The target was a YozE family protein from Sphingomonas, or possibly one domain of it: MYPSAPAIAQPVTDSLPTFYAEEPAIHRQPFGGWLVKQVTHRSEWIANLAKAAKADPGFPKAGDPEEVRKYLSGRGADGDVFEAIDDAEREWERL

The starting binder was a nanobody of 124 residues: QVQLQESGGGLVQTGGSLRLSCKASGRTSSILIMAWSRQAPGKQREFVASIFVFGWFKYYSGSVKGRFTVSRDNAKETVYLQMNDLKPEDSAVYYCAARDDGDTDEDPDDYSYWGRGTQVTVSS

Structure prediction before any mutation:
Amino acid sequence: MYPSAPAIAQPVTDSLPTFYAEEPAIHRQPFGGWLVKQVTHRSEWIANLAKAAKADPGFPKAGDPEEVRKYLSGRGADGDVFEAIDDAEREWERL
Amino acid sequence: QVQLQESGGGLVQTGGSLRLSCKASGRTSSILIMAWSRQAPGKQREFVASIFVFGWFKYYSGSVKGRFTVSRDNAKETVYLQMNDLKPEDSAVYYCAARDDGDTDEDPDDYSYWGRGTQVTVSS
Repeated sequence: MYPSAPAIAQPVTDSLPTFYAEEPAIHRQPFGGWLVKQVTHRSEWIANLAKAAKADPGFPKAGDPEEVRKYLSGRGADGDVFEAIDDAEREWERL
Repeated sequence: QVQLQESGGGLVQTGGSLRLSCKASGRTSSILIMAWSRQAPGKQREFVASIFVFGWFKYYSGSVKGRFTVSRDNAKETVYLQMNDLKPEDSAVYYCAARDDGDTDEDPDDYSYWGRGTQVTVSS
């Protein structure tokens, strides 16, 4: 009788193009796919973001940071989520 | 270690609206999911709505979808249930619940913290 939490996973299908800039940014995996794995990140703020994203089967695991922001905005996410996304993007870019 | 206090229940006419509040206190920084459940006399408790931290992921039972809206105010550590177009079958004790992990694929009623409930009565 009780509904279960949504647990439908979405496949991650995109790969990042490789570009060289002044500081090399190697995107070995899409931002969305990387983020959902950060559930034990030392920053509680990023870890909580990751846990919420992992629970959402529609979360864009193949998405770059702007695709993720667009998704969250379209679903009415709290405004403070975008500060957490900014922090997570900085971490991801330094990999 | 987390306390939940519901408020906003009461008597309302069919077709009316009511907003429930649930304030969390204590060690609230670990809460990932807050939810509303309800129980009418002689019935099993049933899930109503849930909301994850950051607010974008919300889930509703089929019986309330389109009529009820769950929301949260992080600054006040409060979750709301806006109930519109109320019907006599919505009459129940409404409970607030919370859990501090993201594993919700098992039992939707598996929450670590529960409030005492607030009565909602919808008259015909």

The site was mostly helical. On the target, W45, L49, A52, A53, L72 and V81, with loop residues F59 and A77, offered a nonpolar surface, accompanied by polar residues such as E44, N48, K51, D56, R75 and D78. The nanobody met it mainly through CDR2, where F52, F54, W56 and F57 made contact, joined by L32 from CDR1. Numbering runs sequentially along each chain and follows no antibody scheme.

All structures and binding outcomes here were predicted by computer, not measured. Each candidate was made by changing the baseline, the best binder so far, and was compared with it.

With L32I+F54E+G55E, computed binding went down. Binder L32 had rested against the target's N48 and K51, while F54 lay on target N48, L49, D80 and V81 and made a backbone-to-backbone hydrogen bond with D78. The candidate could not be placed reliably, so its new contacts are unknown. Putting glutamates beside the target's acidic D78 and D80 may have caused repulsion, besides removing a nonpolar ring.

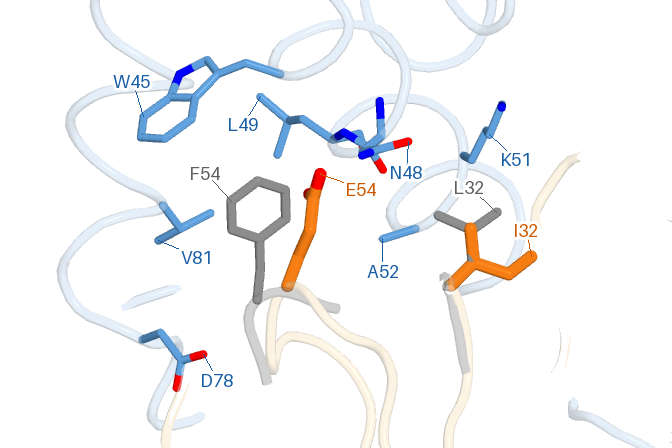
F54E and L32I laid onto the earlier pose near target N48, L49, K51 and D78, with old side chains gray, new ones orange and target residues blue. Here and below, any dashes link polar atoms that lie close in one sampled model; a bond that most other predictions lack is treated as absent in the text.

L32V+F52H+G102R also made the modelled interface deteriorate, again without a dependable pose. Valine has less reach than the leucine that met target N48 and K51, and histidine is more polar than the phenylalanine that covered target A52 and A55. Either might have mattered, as might the new arginine in CDR3, where G102 had made no lasting contact.

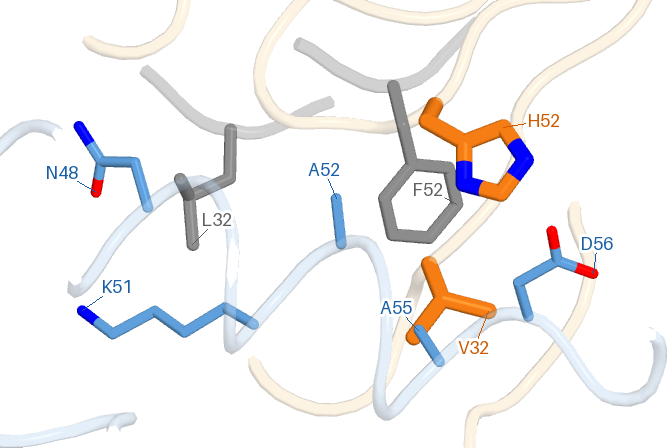
F52H and L32V beside target N48, K51, A52 and A55.

V53F+F57L+D109S sent computed binding sharply up. Binder V53 had only grazed the target's N48, whereas the larger F53 settled against it. L57 kept the old contacts with target A55 and D56 but gave up P57, and position 109 stayed clear of the target. Elsewhere, binder S29 gained a backbone hydrogen bond to N48, and F54 traded N48 for the target's W45. A closer fit along this helix may explain the gain, though no single change can take the credit. All three entered the baseline.

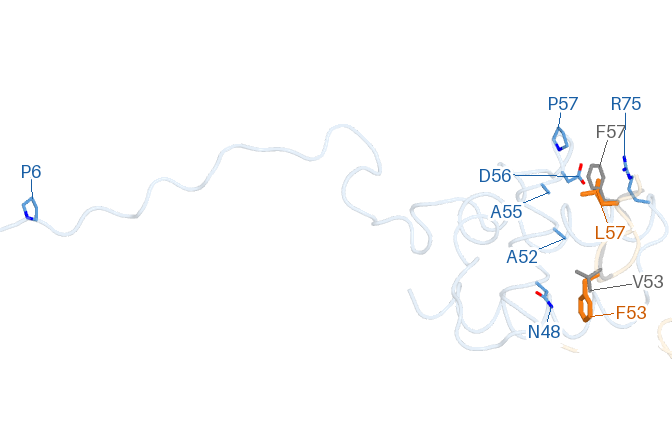
F57L and V53F with target N48, A55, D56 and P57.

After W56G+T104D, the modelled interface deteriorated badly. Binder W56 had nestled among the target's L49, A52, A53, F59, L72, R75 and A77 and formed a hydrogen bond to D56. Glycine merely brushed R75, G76 and D78, while D104 in CDR3 lost the threonine's contact with target A55. The pose shifted, and the backbone bond to D78 passed from binder F54 to G55. Leaving the tryptophan's pocket without a side chain was the likeliest cause.

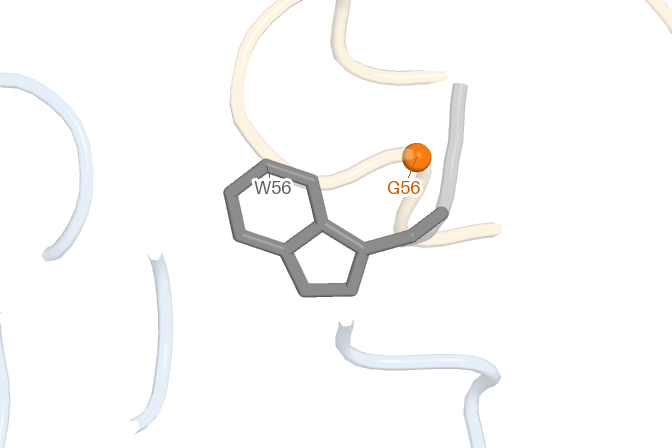
W56G, with the old binder laid onto the new pose and no target residue close enough to draw.

Computed binding dropped steeply for W56R+T104R, which had no trustworthy pose. Arginine is long, but its charged tip is probably a poor substitute for an indole ring among leucines and alanines, particularly next to the target's own R75. The other arginine replaced the threonine that had touched target A55.

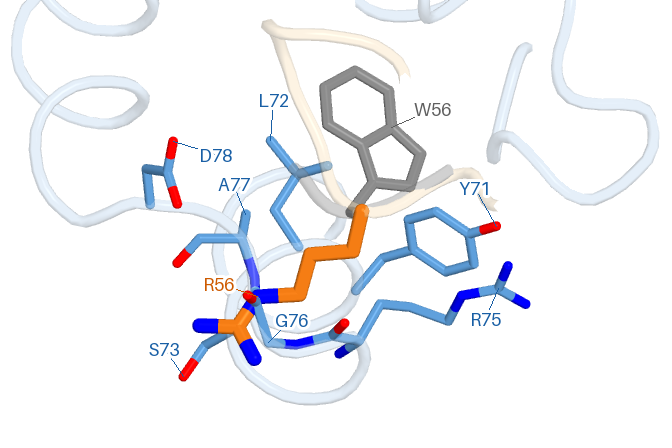
W56R laid onto the earlier pose near target L72, R75, A77 and D78.

The modelled interface improved with K58R+Y59N. Binder K58 had no stable contact, and R58 reached just far enough to skim the target's R75 and G76. N59 gave up the tyrosine's hydrogen bond to the backbone of target A55, and S29 lost its bond to N48. However, the binder's framework residue R72 gained a salt bridge with target D78. The changed residues' own contacts do little to explain the result, so the benefit may have been indirect. Both changes were carried forward.

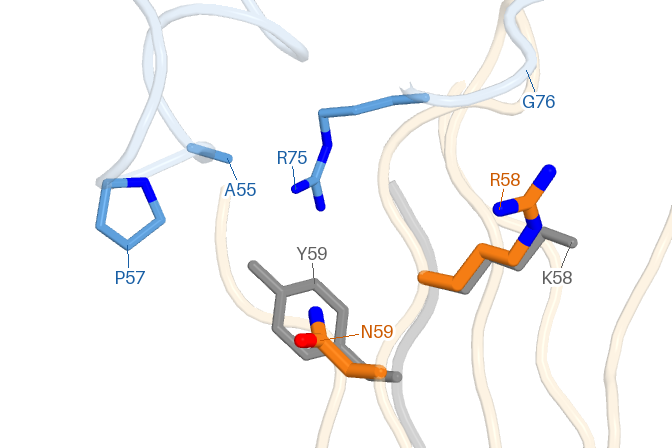
Y59N and K58R near target A55, P57, R75 and G76.

L57F+D100E drove computed binding far down. Binder L57 had sat on the target's A55 and D56, but the restored phenylalanine only glanced off R75. Position 100 had no regular contact with either acid. The binder moved, taking L32 and F53 off target N48 and breaking the backbone bond between F54 and D78. Phenylalanine had fitted at 57 in the starting design, so any difficulty with it presumably depended on the changes made around it since.

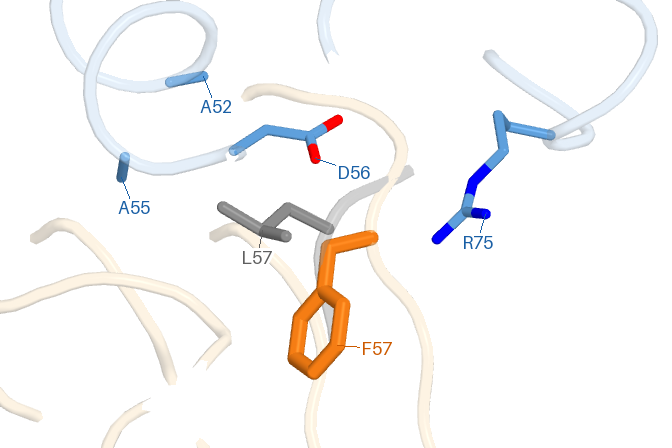
L57F among target A52, A55, D56 and R75.

For F53L+W56G, the modelled interface deteriorated severely, and no reliable placement emerged. Leucine offered the target's N48 less surface than phenylalanine had, but the larger loss was probably the tryptophan, along with its nonpolar contacts and its hydrogen bond to target D56.

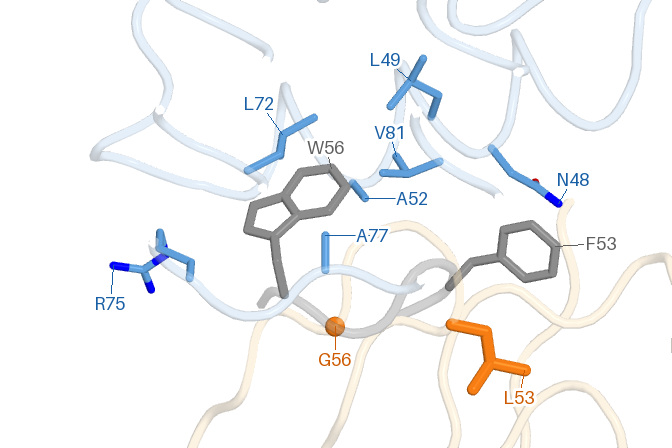
W56G and F53L laid onto the earlier pose near target N48, L49, L72 and V81.

S30N+W56D brought a large fall in computed binding and left the pose uncertain. Binder S30 in CDR1 had only lightly touched the target's E44, so it had little contact to lose. Aspartate at 56 was probably too short to fill the pocket, and its negative charge would be unwelcome both among nonpolar side chains and near the target's D56.

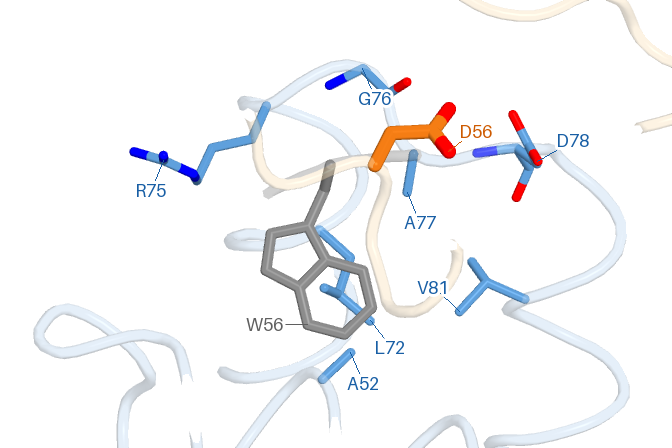
W56D laid onto the earlier pose near target A52, L72, R75 and D78.

Under I31D+F53L+G55K, the modelled interface deteriorated greatly. Binder D31 lost the isoleucine's faint contact with target N48, although L53 still leaned on that residue. K55 pressed against target D78, which glycine had hardly reached. A lysine beside an aspartate looks attractive, yet the binder lost its salt bridges from R72 to D78 and from D101 to target K51. The lysine may have displaced an existing partner of D78.

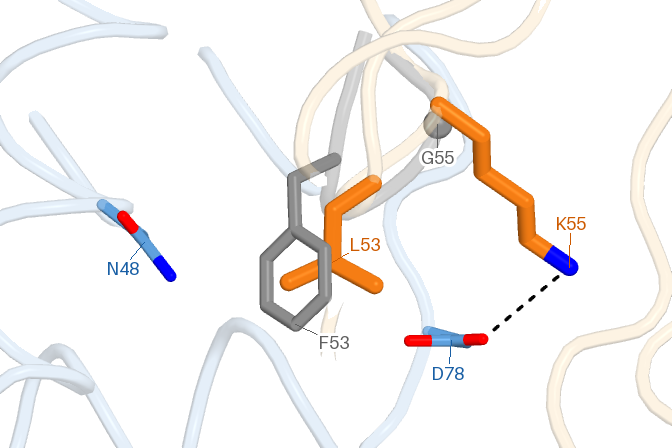
G55K and F53L beside target D78 and N48.

Computed binding went down heavily with S30K+F54K, and the binder had no convincing position. Lysines at these sites might have paired with the target's E44, D78 or D80. But binder F54 had been lying on target W45, L49, D80, V81 and A84, a largely nonpolar patch. As with glutamate earlier, a flexible, charged side chain was probably a poor replacement for that ring.

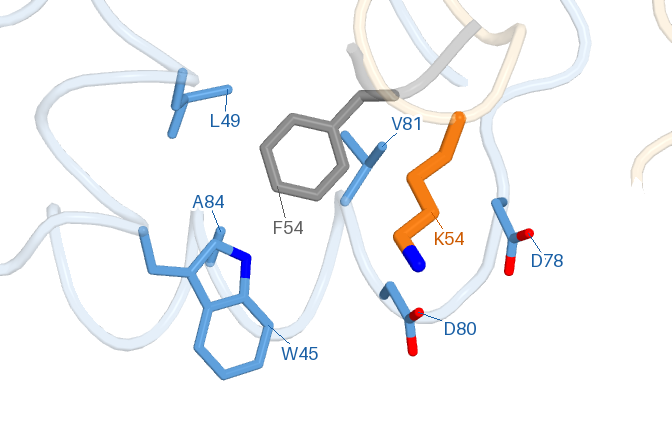
F54K with target W45, L49, D78, D80, V81 and A84.

R58W+D100Y caused a major deterioration of the modelled interface. Despite their size, binder W58 only grazed the target's R75, much as arginine had, and Y100 made just a slight new contact with K51. Meanwhile, binder F54 and N74 lost their hydrogen bonds to target D78, and the salt bridge from D101 to K51 disappeared. A few gains by F54 and W56 apparently did not make up for the lost polar contacts.

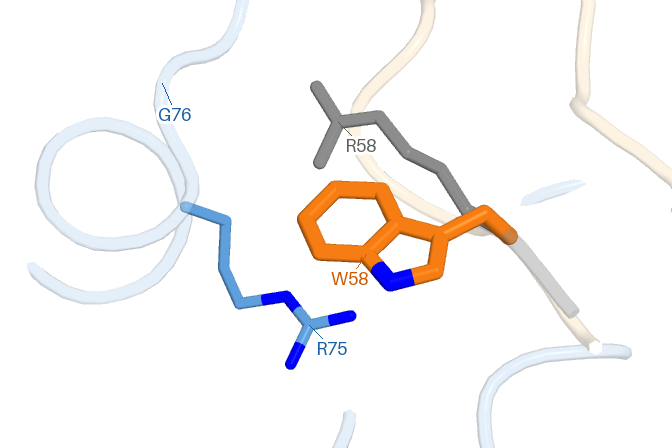
R58W next to target R75 and G76.

With F53I+L57I, computed binding went up. Binder I53 kept the contact with target N48, and I57 held on to D56 while releasing A55. Binder S29 now hydrogen-bonded to target E44 and, through the backbone, to N48, while W56 reached V81. In exchange, binder F52 left A52, F54 left W45, and N74 lost its bond to D78. Isoleucine branches close to the backbone and may have helped seat CDR2, though the contacts alone do not settle why the trade paid off. The pair joined the baseline.

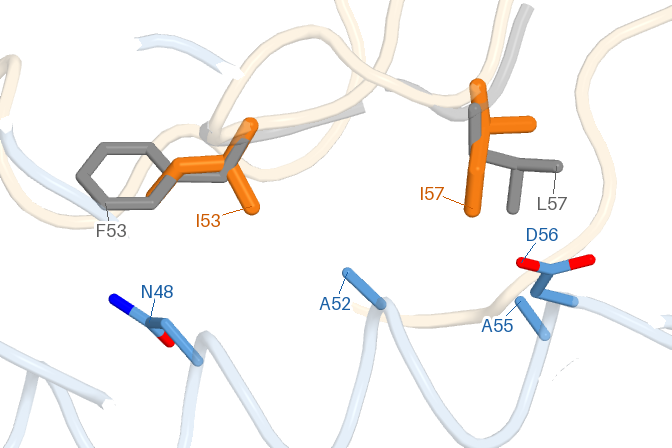
L57I and F53I with target N48, A52, A55 and D56.

W56G+D105A took computed binding a long way down. Glycine made only passing contact with the target's R75 and G76, and position 105 in CDR3 had no steady partner before or after. As the pose shifted, binder I57 moved onto target L72, part of the vacated pocket, but S29 lost its hydrogen bonds and I53 came off N48. The neighbouring residue seemed unable to stand in for tryptophan.

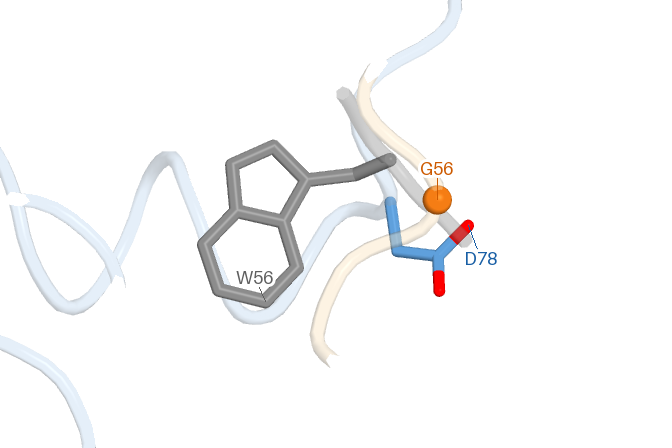
W56G near target D78, with the old binder laid onto the new pose.

The modelled interface deteriorated drastically with L32G+F54Y, leaving no credible pose. Glycine removed the side chain that had rested on the target's K51. Tyrosine kept the ring at 54 but added a hydroxyl, which may have been hard to accommodate against target L49, V81 and A84. The two effects could not be separated.

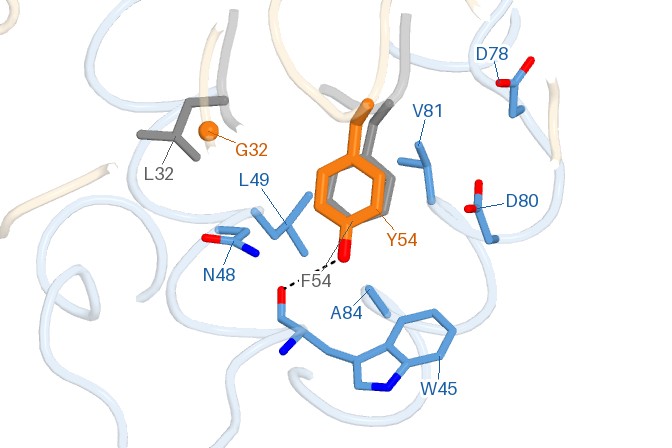
F54Y and L32G near target N48, L49, V81 and A84.

For W56Y+R58N, computed binding plunged, and the placement was unresolved. In this baseline, binder R58 hydrogen-bonded to the backbone of target R75, which the shorter asparagine might not reach. Tyrosine at 56 was still aromatic, but it has a smaller ring system and a differently placed hydrogen-bond donor, so it probably could not both fill the pocket and engage target D56.

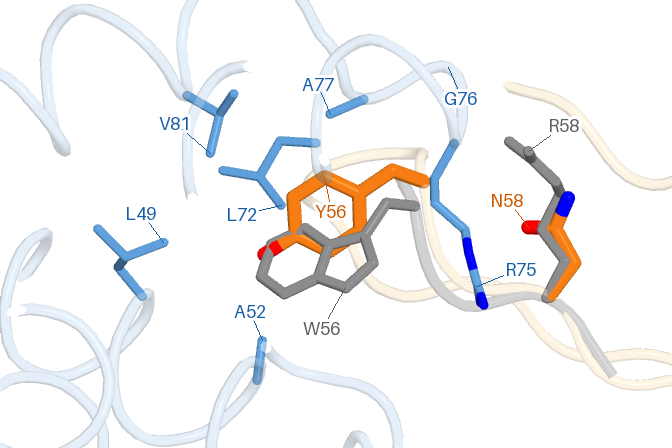
W56Y and R58N laid onto the earlier pose near target L49, L72, R75 and G76.

F54Y+W56Y also made the modelled interface deteriorate sharply, with no pose that could be trusted. These swaps look conservative, but they altered both binder rings bordering the target's L49 and V81. The result suggested that shape and polarity mattered here beyond simply being aromatic.

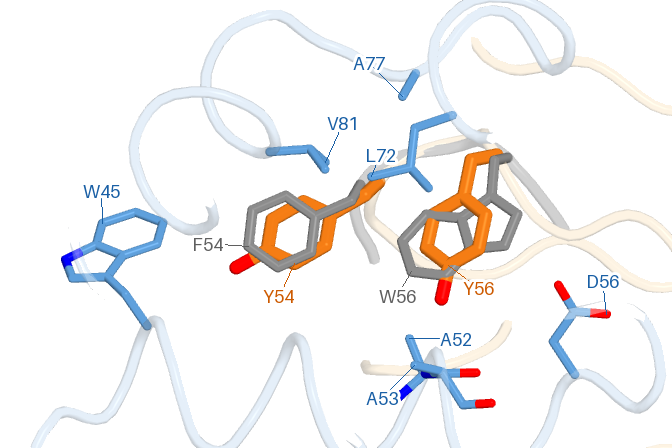
W56Y and F54Y with target W45, A52, D56, L72 and V81.

The best design overall was therefore the baseline reached with F53I+L57I. It differed from the start by V53I+F57I+K58R+Y59N+D109S, its computed binding was far higher, and its interface was predicted with confidence.

Its sequence was: QVQLQESGGGLVQTGGSLRLSCKASGRTSSILIMAWSRQAPGKQREFVASIFIFGWIRNYSGSVKGRFTVSRDNAKETVYLQMNDLKPEDSAVYYCAARDDGDTDEDPSDYSYWGRGTQVTVSS

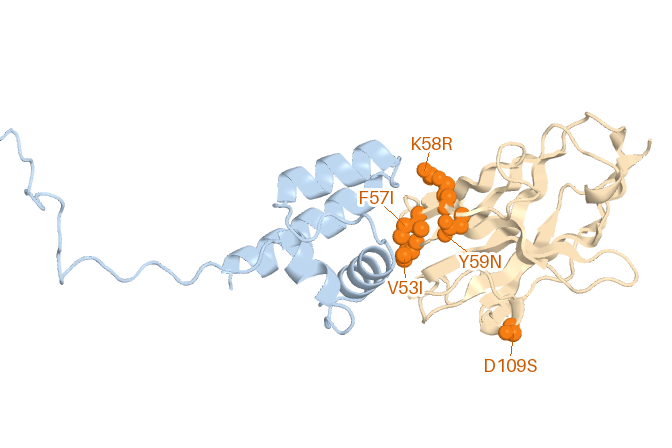
The whole final complex, with the target pale blue, the binder pale orange and side chains that differ from the start as orange spheres.

Above all, the predictions favored keeping two binder rings. W56 filled the pocket formed by target L49, A52, A53, F59, L72, R75, A77 and V81 and hydrogen-bonded to D56. F54 covered target L49, D80, V81 and A84, with its backbone bonded to D78. Every candidate that replaced either ring fared worse, although each carried other changes too.

Around that core, the predictions favored nonpolar binder side chains: L32 against target K51, F52 against A55, and isoleucines at 53 and 57 against N48 and D56. Polar partners completed the interface, with binder S29 bonding to target E44 and N48, R58 to the backbone of R75, R72 to D78 and N74 to D80. The choices to avoid, on these predictions, were charge or tyrosine at binder positions 54 and 56, glycine at 56, and probably a charged side chain in place of G55 or extra bulk at 57 and 58.